# Designing a minibinder for UPF0102 protein A2365_01075

The target is UPF0102 protein A2365_01075, from the Parcubacteria group.

Target sequence: MDGKKKKNNKKLGKIGEEMAEDFLKKKGYDVVDRNFRTKWGEIDLVCRKKDVIIFVEVKTRIGEKFGLPEDAFNKDKMFRLRRNADAYMAFNAKQFSSYKIEGVCIVMDERELDRARRIDHYEDLN

Starting binder: DLEIIIGILEGGAYQIRQKDPKKFLEKLENFINNYISKGASPEEAEILKKKFEKLKKEYEKLKKEQ

Predicted complex (target, then binder):
């Protein structure tokens, strides 16, 4: 299988986002928007659960690794994500008073890069 | 606030290439007009309208290249 190279990370990231969306839907999240972009970057998924908007950052990695990568959600990344979240709330969700930021890491099977071995969900990254 | 609106406008080049760019532009225009109606200075209004028209022209160009 020619899919072992990390040459096409953009395509792998897209597959990972689709898997994260399906995972979150099964947990009762309503996915209401995708790929909201401003000058501060992109929000991968925008979800709703009851009266709360939930912004989800999706990370895709190949093979087994432990836990939440600390550098994936460092202070600078979180600052930009919060600015983007504020923009989304003002532009699309004025009727909502609160939001959460969460993370989903899709751990892809090394042999089948369209199949997740594990999905890690990190709640309350605010 | 002005910085948030400018941030959305600057991300707009990406947004008009996504699903339903017409709806995005309509919503953005309403958002800008609402901000202006709440007391934006003439200078702020001019900046926002100029950036929005540039984005609209980019969208019209994309439509012709289909």

Every structure here is predicted, and every outcome is computed from those predicted interfaces rather than measured.

## The binder's first helix

We begin with two replacements in the binder, Glu3 to Asp and Gln15 to Met, and the modelled interface improves. Asp3 still lies against the target's Trp40 and pairs with its Arg83, but now forms a salt bridge to its Lys39 too. Where Gln15 only grazed the target, the flexible, nonpolar Met15 rests on its Phe36 and Arg37. Either change could be responsible. This mutant becomes our reference, the design that later mutants are built on and compared with.

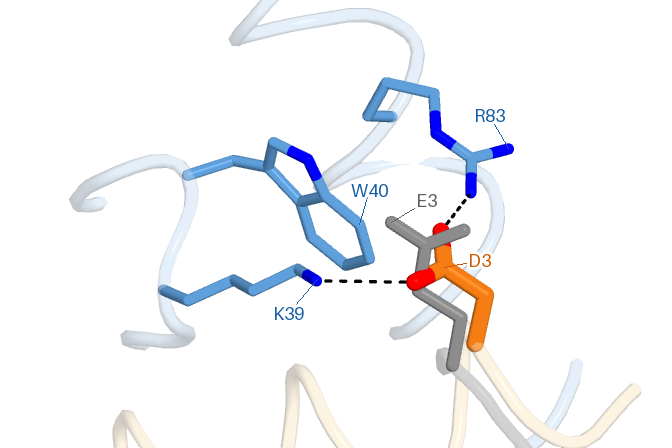
Glu3 to Asp beside the target's Lys39, Trp40 and Arg83, with the old side chain gray, the new one orange and target residues blue. In every panel, a dashed line is a polar contact in that particular model; the text follows the consensus of the predictions, so the two can differ.

With Tyr14 to Gln and Met15 to Tyr, the modelled interface deteriorates. Position 14 trades a hydrogen bond to the target's Glu42 for one to its Arg37. Tyr15 leaves Arg37 to touch the target's Asn35 and bond with its Asp33, which also pairs with binder Lys19. Extra polar contacts do not guarantee a gain.

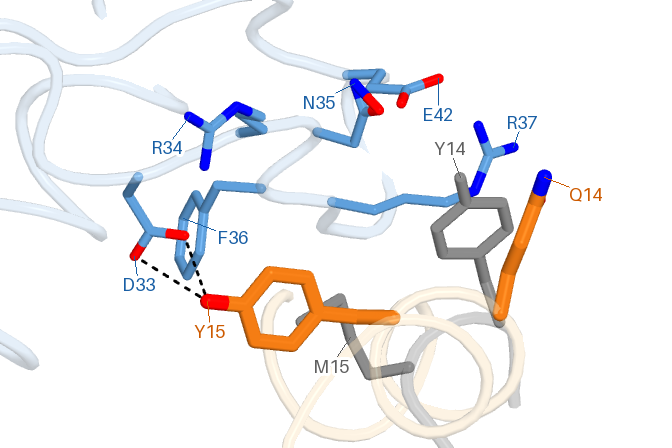
Tyr14 to Gln and Met15 to Tyr near the target's Asp33, Asn35, Phe36, Arg37 and Glu42.

## Around the target's Lys39 and Phe91

Next come Gly7 to Ser and Phe31 to Leu, and the modelled interface deteriorates. Ser7 keeps the backbone hydrogen bond to the target's Lys39 and adds contact with that residue and Trp40. On the second helix, Phe31 covered the target's Ala90 and Phe91, whereas the smaller leucine reaches only Phe91, a possible cost.

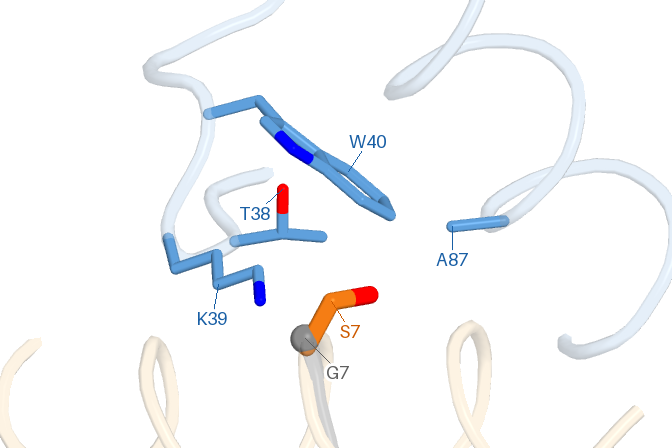
Gly7 to Ser among the target's Thr38, Lys39, Trp40 and Ala87.

Phe31 to Tyr alone also makes the modelled interface deteriorate. The ring still meets the target's Ala90 and Phe91, but binder Ile4 loses touch with the target's Asp86. Perhaps the added hydroxyl suits this nonpolar patch poorly and shifts the fit.

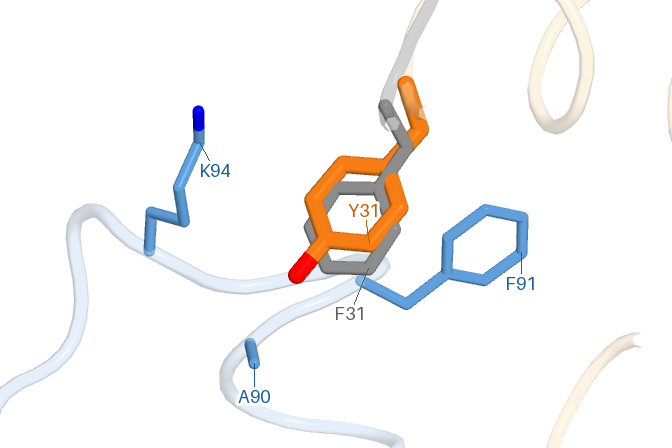
Phe31 to Tyr beside the target's Ala90, Phe91 and Lys94.

## The face along the target's Arg37 and Trp40

When we combine Tyr14 to Asp with Met15 to Leu, the modelled interface deteriorates. The short aspartate hardly reaches the target's Arg37 and gives up the bond to its Glu42, while the branched leucine finds no lasting partner. Binder Arg17 also ends up near Arg37, positive against positive.

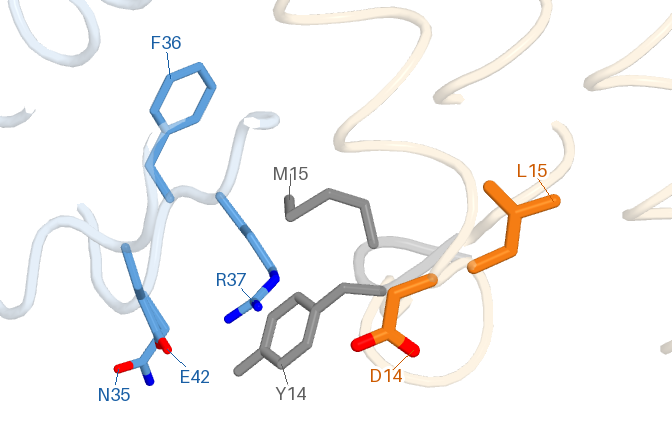
Tyr14 to Asp and Met15 to Leu near the target's Asn35, Phe36, Arg37 and Glu42.

Under Ile4 to Val and Gly11 to Gln, the modelled interface deteriorates sharply, and the binder can no longer be placed reliably. Ile4 sat on the target's Asp86 and Ala87, while Gly11 skimmed its Arg37, Thr38 and Lys39. Valine may leave a gap, or glutamine may not fit.

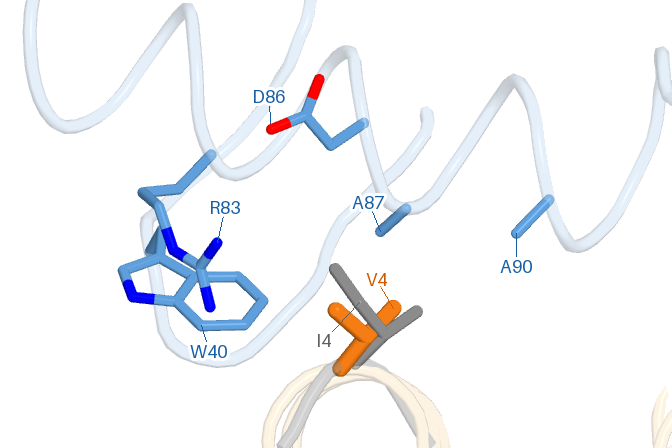
Ile4 to Val, laid onto the reference's pose, with the target's Trp40, Arg83, Asp86, Ala87 and Ala90.

Now take Ala13 to Pro and Tyr14 to Glu: the modelled interface improves. Position 13 has no stable target contact before or after. Glu14 loses the bond to the target's Glu42 but stays against its Arg37, where a negative charge with more reach than aspartate plausibly fits. Binder Gln18 also gains a hydrogen bond to the backbone of the target's Asn35. We cannot divide the credit, and both replacements enter the reference.

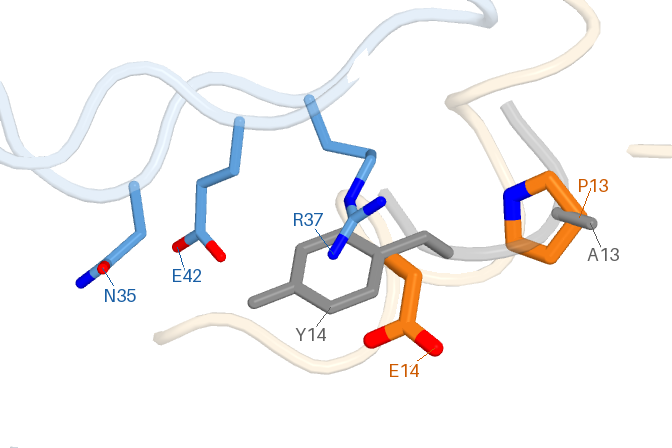
Ala13 to Pro and Tyr14 to Glu near the target's Asn35, Arg37 and Glu42.

The mutant with Asp3 to Trp and Gln18 to Ser sees the modelled interface deteriorate. Tryptophan touches the target's Trp40 and Arg83 but, being uncharged, forfeits the salt bridges to its Lys39 and Arg83. Serine, seemingly too short, loses the hold on the target's Asn35.

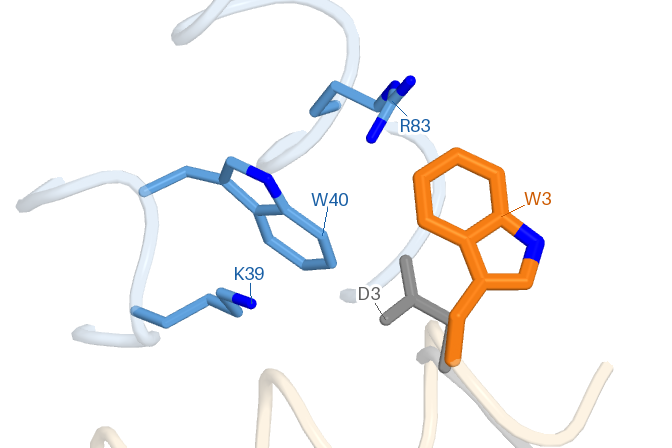
Asp3 to Trp beside the target's Lys39, Trp40 and Arg83.

## The second helix and the target's Phe91 and Asn92

Pair Glu10 to Asp with Phe31 to His, and the modelled interface deteriorates badly, leaving no trustworthy arrangement to inspect. Glu10 lay along the target's Lys39, and Phe31 on its Ala90 and Phe91. A polar ring may be a poor match for those two, though the shorter acid could contribute.

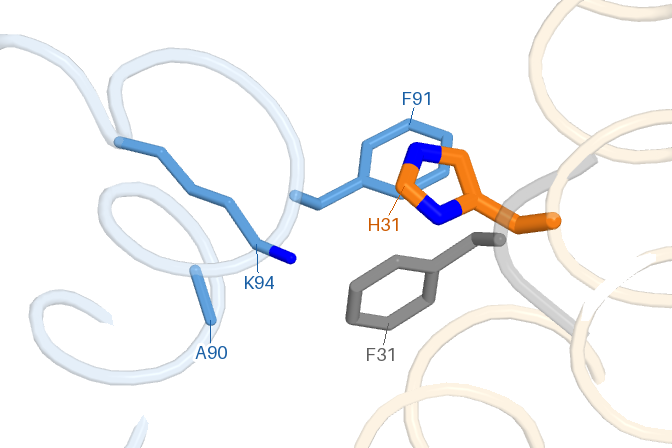
Phe31 to His near the target's Ala90, Phe91 and Lys94.

Lys27 to Trp with Asn34 to Tyr likewise makes the modelled interface deteriorate severely, with the binder's position uncertain. Asn34 had no regular partner, but Lys27 leaned on the target's Phe91 and Asn92 and hydrogen-bonded to the latter, an arrangement a bulky ring might not reproduce.

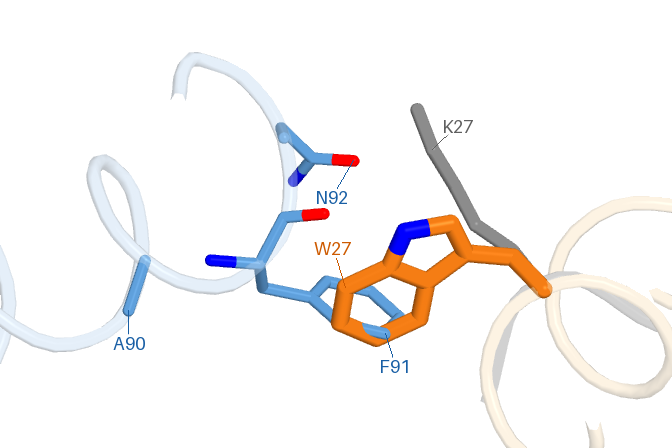
Lys27 to Trp, laid onto the reference's pose, with the target's Ala90, Phe91 and Asn92.

With just Lys27 to Tyr, the modelled interface deteriorates by a wide margin. Tyrosine keeps the target's Phe91 but loses all contact with its Asn92. This suggests that lysine does two jobs, laying its carbon chain on the ring and offering its amine to the asparagine.

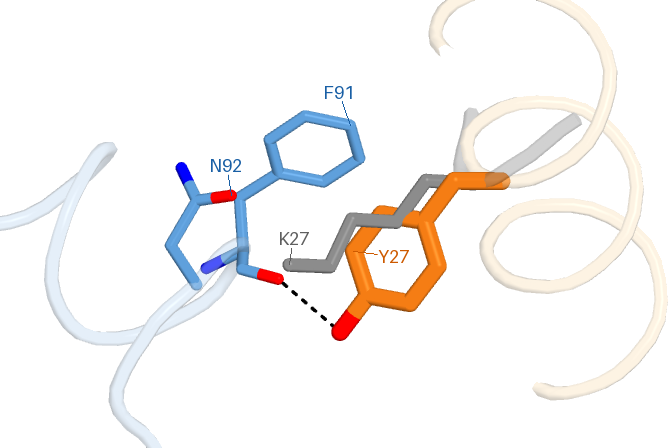
Lys27 to Tyr beside the target's Phe91 and Asn92.

## Across the contact face and behind it

For Glu10 to Arg and Met15 to Asn, the modelled interface deteriorates greatly. Arg10 still touches the target's Lys39, but now brings a like charge. Asn15 bonds to the backbone of the target's Arg37 yet abandons its Phe36, and binder Gln18 loses its bond to the target's Asn35. Repulsion and lost nonpolar contact may both matter.

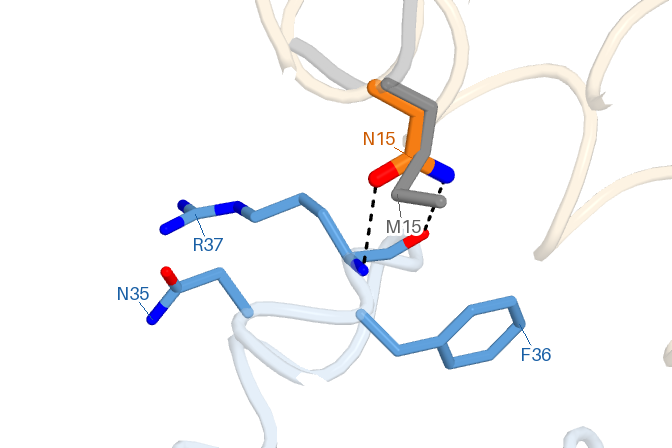
Met15 to Asn near the target's Asn35, Phe36 and Arg37.

After Lys38 to Arg and Lys54 to Glu, on the binder's second and third helices, the modelled interface improves. Neither position touches the target consistently before or after, so the contacts offer no explanation. The reference takes on both.

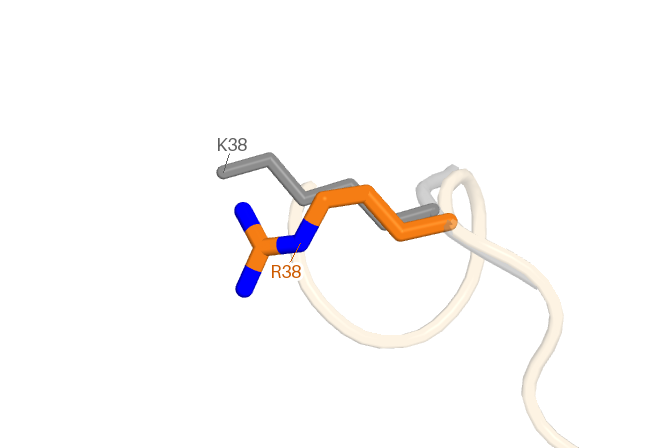
Lys38 to Arg, with no target residue close enough to draw.

We turn to Gly7 to Asn and Gly11 to Ala, and the modelled interface deteriorates steeply, with no dependable placement. Gly7 made the backbone bond to the target's Lys39, and Gly11 brushed the same stretch. Glycine probably lets the helix approach closely, although we cannot tell which added side chain interferes.

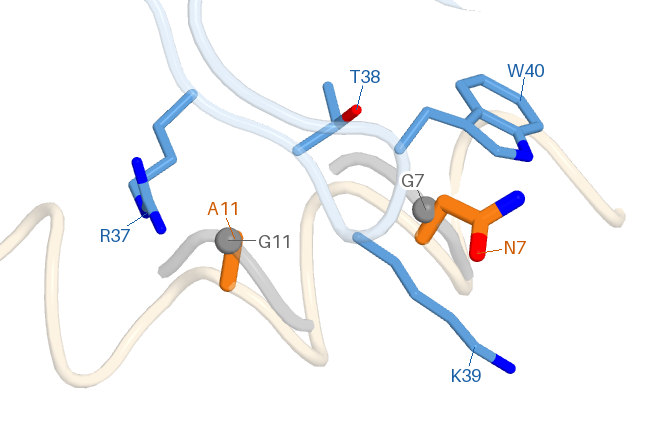
Gly7 to Asn and Gly11 to Ala by the target's Arg37, Thr38, Lys39 and Trp40.

Glu10 to Asp, this time with Leu28 to Thr, makes the modelled interface deteriorate. The two positions keep their respective target partners, Lys39 and Phe91, though smaller side chains may cover them less well. Binder Gln18 stops nestling against the target's Asn35, and binder Lys19 nears the like-charged target Arg34.

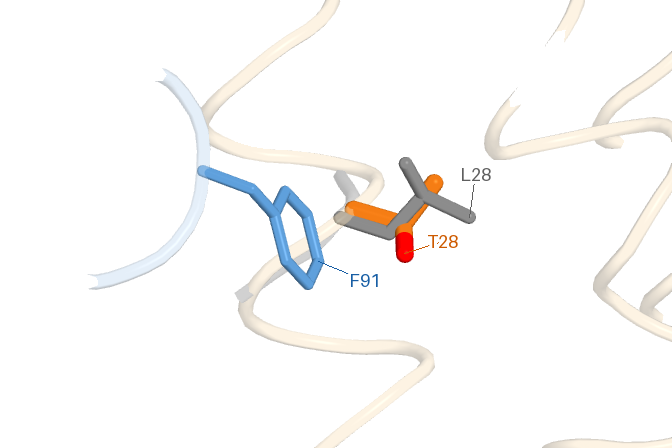
Leu28 to Thr beside the target's Phe91.

In the mutant carrying Glu10 to Trp and Lys27 to Met, the modelled interface deteriorates drastically. Trp10 spreads over the target's Thr38 and Lys39 but removes the negative charge there. Met27 touches the target's Phe91 and Asn92 without the hydrogen bond, again suggesting that packing alone is insufficient here.

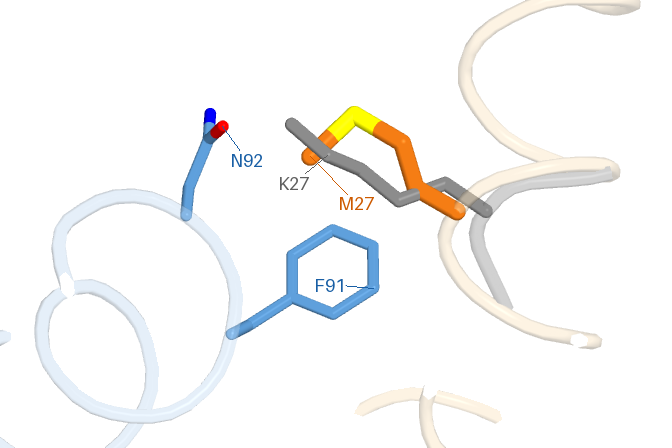
Lys27 to Met beside the target's Phe91 and Asn92.

With Ile5 to Val, the modelled interface improves. Neither side chain has a persistent target contact, but neighbouring Ile4 now also reaches the target's Trp40, perhaps because the helix settles differently. This mutant becomes the reference.

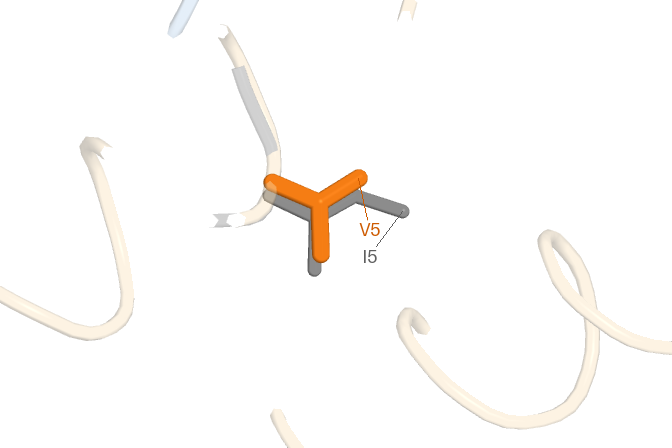
Ile5 to Val, with no target residue close enough to draw.

## The whole interface

That reference is the best design overall, with a confidently modelled interface greatly improved over the start. It carries Asp3, Val5, Pro13, Glu14, Met15, Arg38 and Glu54.

Final binder: DLDIVIGILEGGPEMIRQKDPKKFLEKLENFINNYISRGASPEEAEILKKKFEELKKEYEKLKKEQ

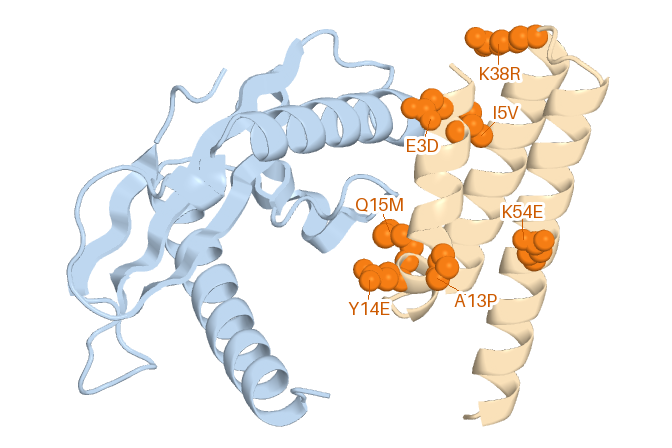
The final complex, target pale blue and binder pale orange, with side chains that differ from the start as orange spheres.

So what does this target want? Most replacements came in pairs, so much of the answer is inference. The predictions favor acidic binder residues facing its positive charges: Asp1 and Asp3 at the target's Arg83, Asp3 and Glu10 at its Lys39, and Glu14 at its Arg37. They favor glycines at binder positions 7 and 11, Met15 on the target's Phe36 and Arg37, and Gln18 reaching its Asn35 backbone.

They also favor nonpolar packing, with binder Ile4 on the target's Trp40, Asp86 and Ala87, and binder Ile8, Phe24, Leu28 and Phe31 around its Phe91. The single replacements argue most directly for phenylalanine at binder position 31, valine at 5, and lysine at 27, bonded to the target's Asn92. The predictions weigh against filling the glycine positions, removing the acids at 3 or 10, putting a polar ring at 31, or giving up the lysine at 27.